The target is the DNA polymerase beta domain protein region from Heyndrickxia.

Target sequence: MRREIIAFLKEKIDPDFIILFGSYAKGYARPDSDVDIAFYKEGGMLTPYECFLYAQELADRLNKDVDLIDLNHASTVFQAQIFATGIVMDIKNENALNVKRMLAYCLYAKLNEERAEILKNIAESGAVYGR

Starting binder sequence: DIEEFLEAADEFLELAEELEKRNKERKDDDDDDEDILDEISSFITEFKEAKALLEEAKDDDKELYQKGMRQLNDAALQLVELLDLEREEREANR

Modelled complex:
Amino acid sequence: MRREIIAFLKEKIDPDFIILFGSYAKGYARPDSDVDIAFYKEGGMLTPYECFLYAQELADRLNKDVDLIDLNHASTVFQAQIFATGIVMDIKNENALNVKRMLAYCLYAKLNEERAEILKNIAESGAVYGR
Amino acid sequence: DIEEFLEAADEFLELAEELEKRNKERKDDDDDDEDILDEISSFITEFKEAKALLEEAKDDDKELYQKGMRQLNDAALQLVELLDLEREEREANR
């Protein structure tokens, strides 16, 4: 399965790195579980439609449902979760992997603290005039 | 780009130090929770060491450079996991 995913994505996209995430990465996938795959390509801009078509073609090859995520379009929270819980399947550009991962962790941590501070300020202000 | 990486690492370290300060100032009856503070303090030490390693390597030792970046990411993951556990505890108490 992993060798097939790498070969397909290398041929179609040639990404800087590939990450397996979700139930297959966590080790509790069932036979009918989706295969969750993320990739990153610097300067690459697959449309959501292109990602969808590649996901369907790969699904046909694997005989499994495939969810294919372009990290360039994933939210900060989603990126951090993918990096934190995923398995790196292939690395063409280790610098890209290390930079994107650190940025995702940093932005996630900042967002988490900003959210906590906002919720705290709302609770403390509690006033009818409050912000 | 190593400069972008180091800037993100610096910002992450500042956040971790702020979190450490906040946890040191918090007083409660449960001293067993000081393990979380020890983990944050250990992270800060480990992160600073890895950052120094990376700064030393950036000019001409490609393997040391990549080792430093990997160590910083491994340390950052530890803090992300701590933040997730703290958040889950807050949400469970709502």

All structures here are computer models, and every binding outcome is a prediction drawn from them, not a measurement.

Q: Starting from this baseline, what follows from swapping binder Phe5 to Asn and Leu15 to Phe, both in helix 1?

A: A predicted loss, with no reliable placement of the binder. Phe5 had rested on target Asn98, Val99 and Met102, and Leu15 on target Ala109 and Glu113. Losing a hydrophobic ring or crowding in a new one could each be responsible.

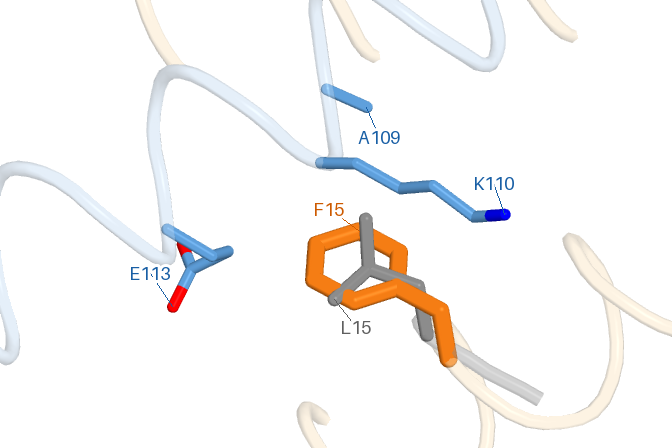
Leu15 to Phe, overlaid on the earlier pose beside target Ala109, Lys110 and Glu113, with the old side chain gray, the new orange and the target blue. The close-ups each come from a single predicted structure, whose polar contacts are dashed; the text follows the consensus of the predictions, so the two can differ.

Q: What about binder Asp84 to Asn in helix 3, with Arg94 to Phe in the terminal loop?

A: The prediction is essentially unchanged, so the baseline stays. Asp84 hydrogen-bonds to target Tyr108, which Asn only grazes, and Phe94 gives up a faint contact with target Leu119. Neither interaction appears essential.

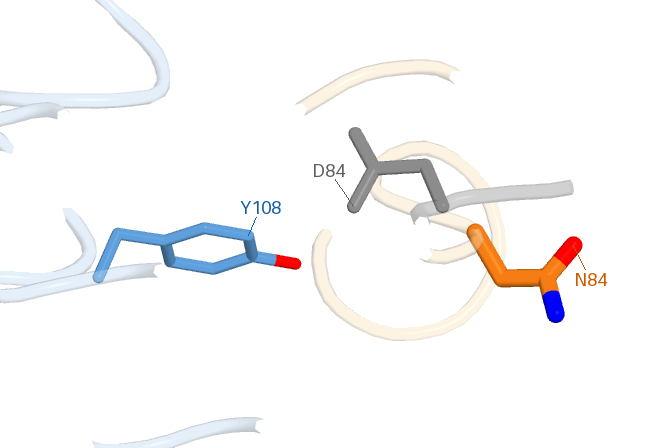
Asp84 to Asn beside target Tyr108.

Q: How do binder Glu11 to Gln in helix 1 and Leu77 to Asn in helix 3 fare?

A: They are expected to reduce affinity sharply, and the docking becomes uncertain. Glu11 had formed a salt bridge with target Lys110, while Leu77 lay against target Ala84 and Tyr105. Neutral amides supply neither the charge nor the hydrophobic surface, and either deficit may matter.

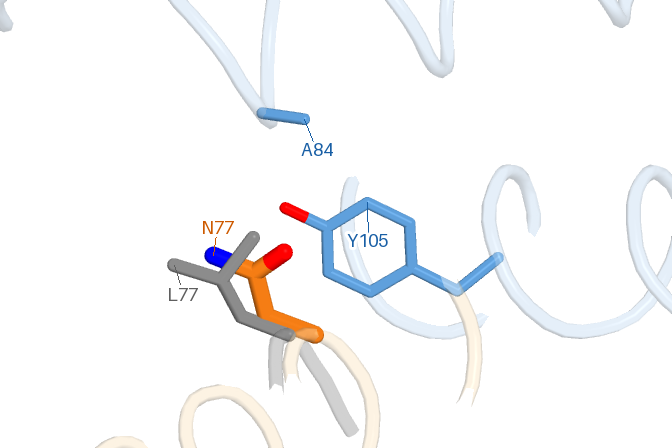
Leu77 to Asn beside target Ala84 and Tyr105.

Q: What if binder Phe12 goes to Leu in helix 1, and Asp84 to Phe?

A: This step comes out ahead in the prediction and becomes the baseline. Leu12 only brushes target Tyr105, Cys106 and Ala109, where the ring sat firmly. Phe84 trades a hydrogen bond for wider packing against target Gln81, Ala84 and Tyr108. That patch plausibly suits an aromatic ring, though the swaps share the credit.

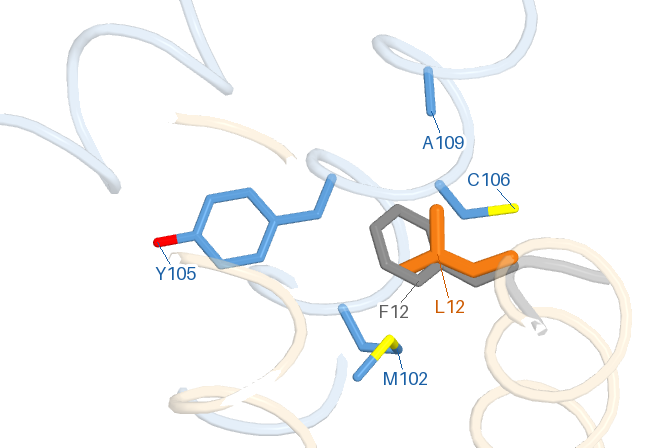
Phe12 to Leu among target Met102, Tyr105, Cys106 and Ala109.

Q: What comes of binder Asp1 to Glu at the N-terminus, Glu11 to Arg, and Glu86 to Asp in helix 3?

A: A large predicted loss. Binder positions 1 and 86 give up only marginal contacts, but Arg11 puts a positive charge beside target Lys110, where there was a salt bridge. Repulsion is the likeliest explanation.

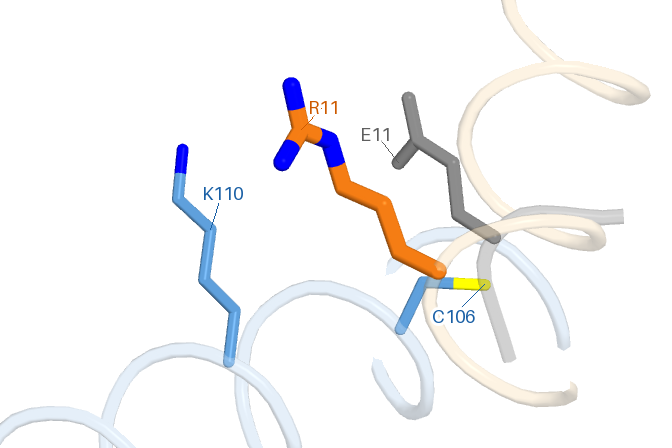
Glu11 to Arg near target Cys106 and Lys110.

Q: What is the effect of binder Leu15 to Arg, with Arg87 to Glu in helix 3?

A: The pair is expected to enhance affinity and is carried forward. Arg15 keeps leucine's packing on target Ala109, Lys110 and Glu113 and adds a salt bridge to Glu113, although binder Arg22 loses its own. Glu87 removes a positive charge near target Arg115 and hydrogen-bonds to target Tyr108. Both swaps seem to match local charges better.

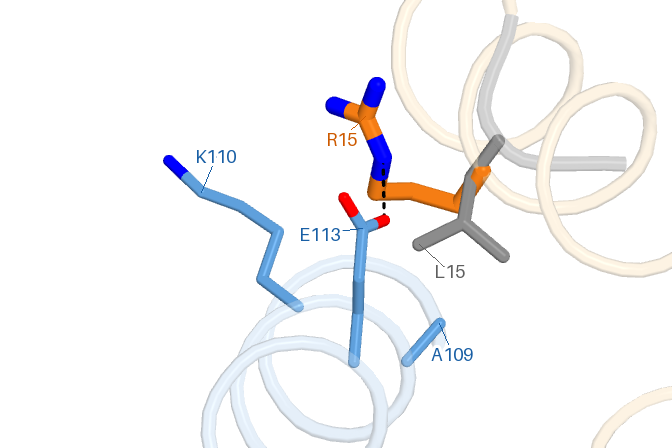
Leu15 to Arg beside target Ala109, Lys110 and Glu113.

Q: How does the design respond to binder Asp1 to Pro, with Phe47 to Asp in helix 2?

A: It falls far behind in the prediction. Pro1 grazes target Val99 just as Asp did, whereas Asp47 loses the ring's contact with target Met102. Replacing a hydrophobic partner of methionine with a charge is probably the costlier swap.

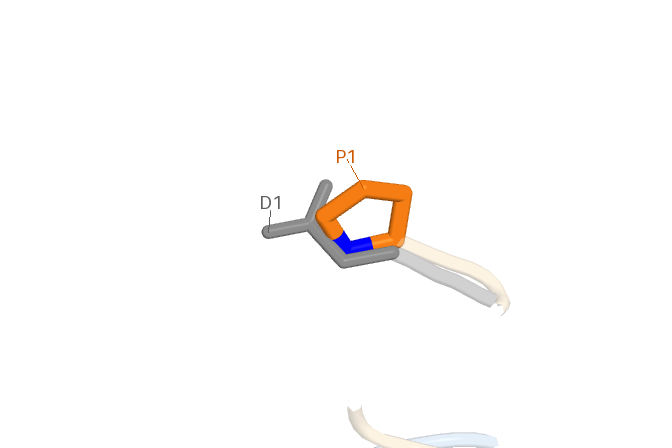
Asp1 to Pro, with no target residue near enough to draw.

Q: What happens with binder Ala9 to Val in helix 1, plus Leu77 to Gln and Arg90 to Glu in helix 3?

A: Predicted affinity drops steeply. Val9 stays at the fringe of target Met102, and Glu90 turns repulsion from target Arg115 into a salt bridge but leaves target Leu119. Gln77 keeps target Tyr105 and loses Ala84, while several helix 1 contacts vanish. The new bridge apparently cannot offset the lost packing.

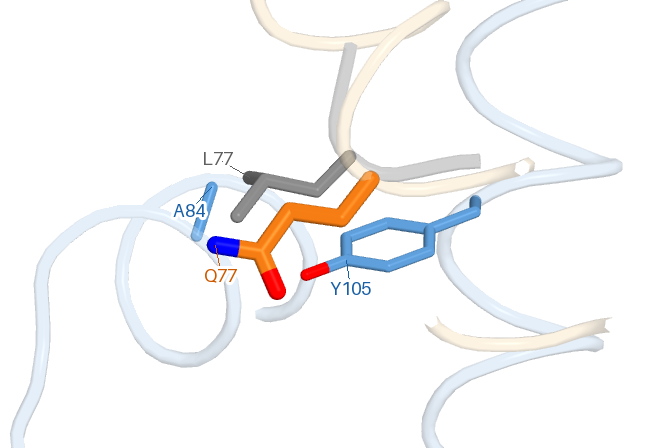
Leu77 to Gln beside target Ala84 and Tyr105.

Q: Where do binder Ala8 to Leu and Glu11 to Lys, both in helix 1, leave the design?

A: Behind the baseline in the prediction. Position 8 shifts from target Met102 and Leu103 to Cys106. Lys11 finds no lasting partner, so the bridge to target Lys110 goes, as does binder Arg15's bridge to target Glu113. A positive charge at position 11 again looks unsuitable.

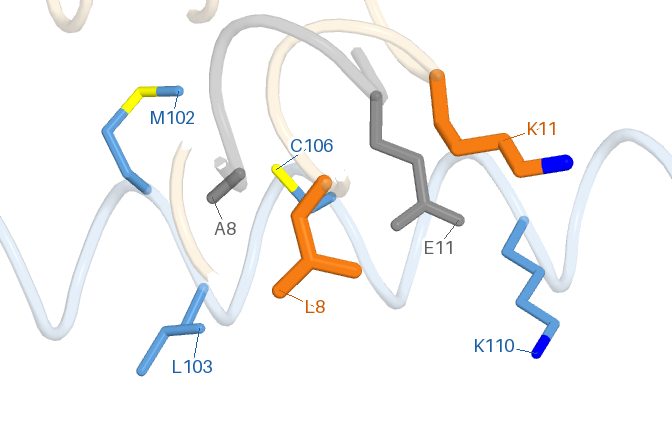
Ala8 to Leu and Glu11 to Lys near target Met102, Leu103, Cys106 and Lys110.

Q: What about binder Phe47 to Glu, with Ala76 to Leu and Leu77 to Phe in helix 3?

A: The predicted loss is large, and the model settles on no dependable arrangement. The original residues covered target Met102, Tyr105 and Ala84 between them. Added charge beside methionine or extra bulk against tyrosine could disrupt that fit, and this step cannot separate them.

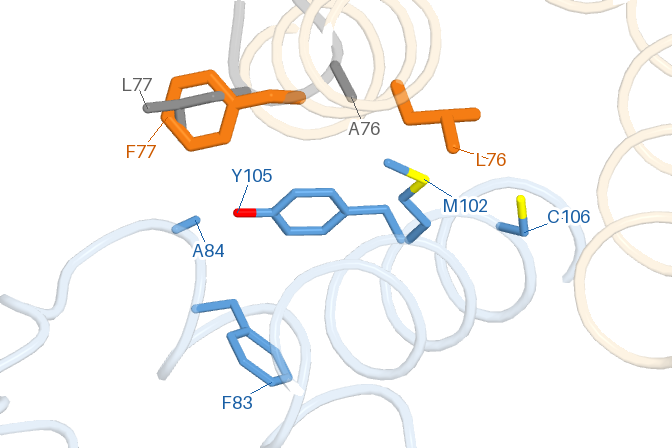
Ala76 to Leu and Leu77 to Phe near target Phe83, Ala84, Met102, Tyr105 and Cys106.

Q: What results from binder Ala8 to Asn and Glu87 to Lys?

A: These swaps are expected to reduce affinity greatly. Asn8 leaves target Met102 and sets a polar amide against Leu103 and Cys106. Lys87 loses the hydrogen bond to target Tyr108 and restores a positive charge in the vicinity of target Arg115. Both are plausible mismatches.

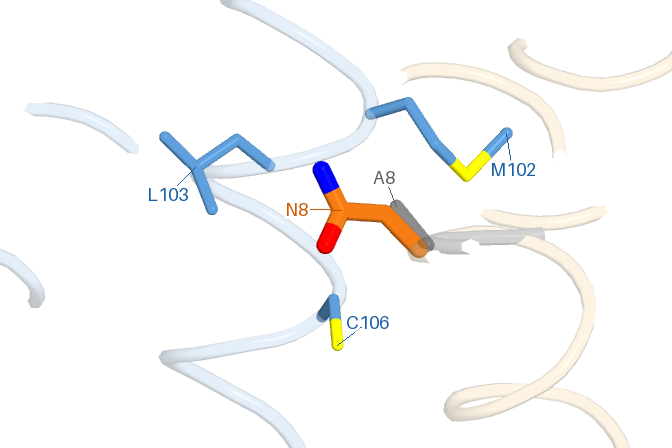
Ala8 to Asn beside target Met102, Leu103 and Cys106.

Q: What if binder Ala8 to Leu is paired with Leu72 to Glu in helix 3?

A: The prediction is about level, and neither swap is kept. Leu8 extends alanine's contacts to target Cys106, and Glu72 lies more firmly on target Met102. However, binder Phe47 loses Met102, and binder Asn73 loses its hydrogen bonds to the target backbone. The gains and losses may cancel.

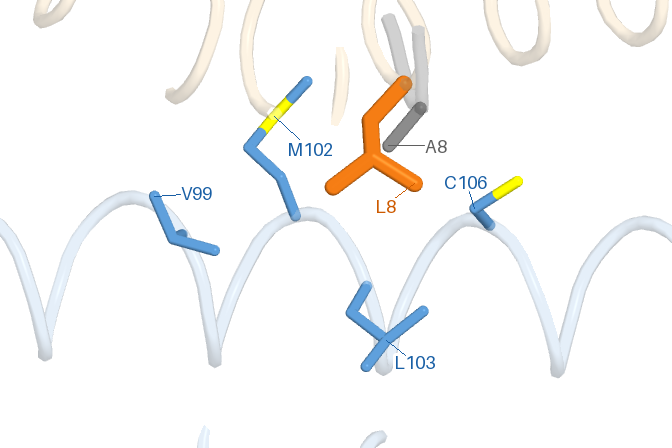
Ala8 to Leu among target Val99, Met102, Leu103 and Cys106.

Q: How about binder Ala8 to Leu with Glu18 to Arg in helix 1 and Ala76 to Gly?

A: A predicted gain, giving a new baseline. Leu8 spans target Met102, Leu103 and Cys106, and Arg18 forms a salt bridge with target Glu113, which Glu18 only skimmed. Gly76 gives up most of alanine's packing, but binder Leu12 now settles onto target Met102 and Tyr105. Binder Glu11 loses its bridge to target Lys110, so that bridge is evidently dispensable here. Given Leu8's mixed results, the gain belongs to the combination.

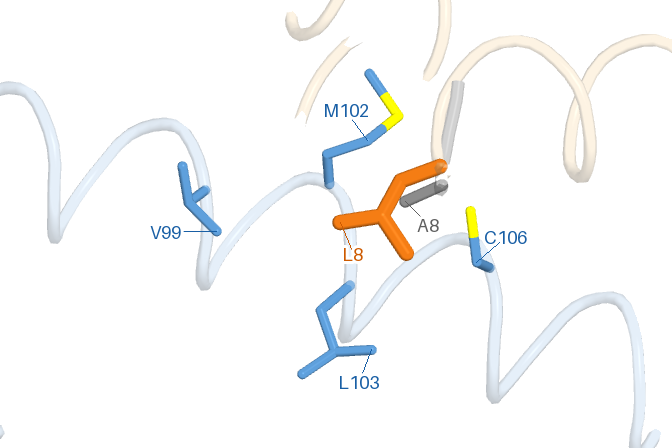
Ala8 to Leu beside target Val99, Met102, Leu103 and Cys106.

Q: What follows from binder Asp59 to Gly in a loop, with Asn73 to Leu and Leu77 to Gln in helix 3?

A: This step comes out behind in the prediction. Position 59 has no lasting target contact either way. Gln77 keeps its packing and adds a hydrogen bond to the backbone of target Ala84. Leu73 still fits against target Arg101 and Met102, but cannot make asparagine's hydrogen bonds to the backbone of Asn98 and Met102, a likely cost.

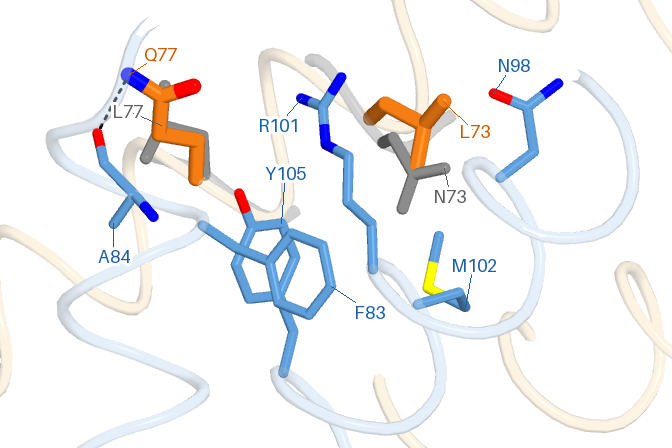
Asn73 to Leu and Leu77 to Gln near target Ala84, Asn98, Arg101, Met102 and Tyr105.

Q: And binder Asn73 to Leu with Glu81 to His, also in helix 3?

A: The result is a predicted loss. His81 gains a contact with target Ala84, but the backbone hydrogen bonds from position 73 disappear. Binder Gln66 also lets go of target Glu94 and Asn98. With Leu77 intact, suspicion falls on Leu73.

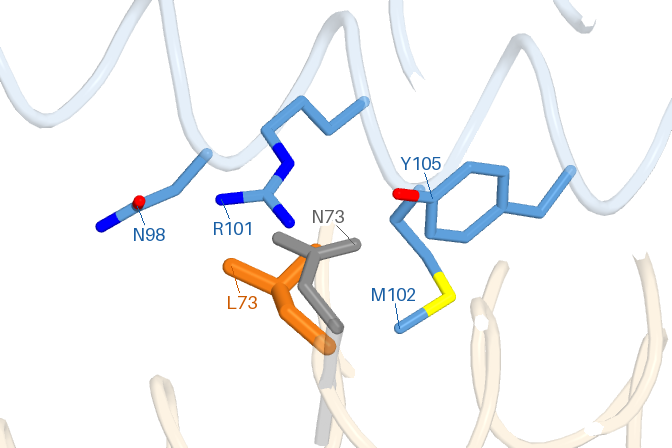
Asn73 to Leu among target Asn98, Arg101, Met102 and Tyr105.

Q: What do binder Asn73 to Leu and Leu77 to Gln do without the loop swap?

A: They are expected to reduce affinity, so Gly59 is not needed to explain the earlier loss. Gln77 again bonds to the backbone of target Ala84, while Leu73 forfeits asparagine's hydrogen bonds. Leu73 is common to all three losses against this baseline, though it is never tested alone.

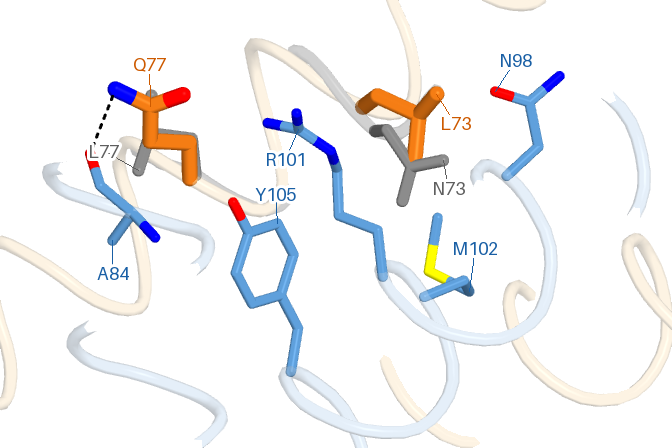
Asn73 to Leu and Leu77 to Gln beside target Ala84, Asn98, Arg101, Met102 and Tyr105.

The best design carries Ala8 to Leu, Phe12 to Leu, Leu15 to Arg, Glu18 to Arg, Ala76 to Gly, Asp84 to Phe and Arg87 to Glu. It comes out far ahead of the start in the prediction, with a confidently modelled interface.

Final binder sequence: DIEEFLELADELLERAERLEKRNKERKDDDDDDEDILDEISSFITEFKEAKALLEEAKDDDKELYQKGMRQLNDAGLQLVELLFLEEEEREANR

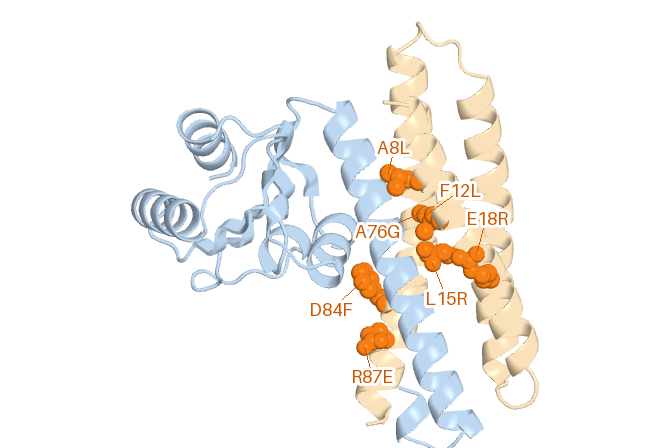
The whole final complex, with the target pale blue, the binder pale orange and the changed side chains as orange spheres.

The predictions favor a hydrophobic center, with binder Phe5, Leu8, Leu12 and Phe47 around target Met102, and binder Leu77, Val80 and Phe84 covering target Ala84, Tyr105 and Tyr108. They favor a small residue at binder position 76, and Asn73 for its hydrogen bonds to the target backbone. At the edges they prefer complementary charges: binder Arg15 and Arg18 opposite target Glu113, and binder Glu87 opposite target Arg115.

Although every swap is tested in combination, the predictions argue against polar residues at binder positions 5, 8, 47 and 77, positive charges at 11 and 87, extra bulk at 76 and 77, and leucine at 73.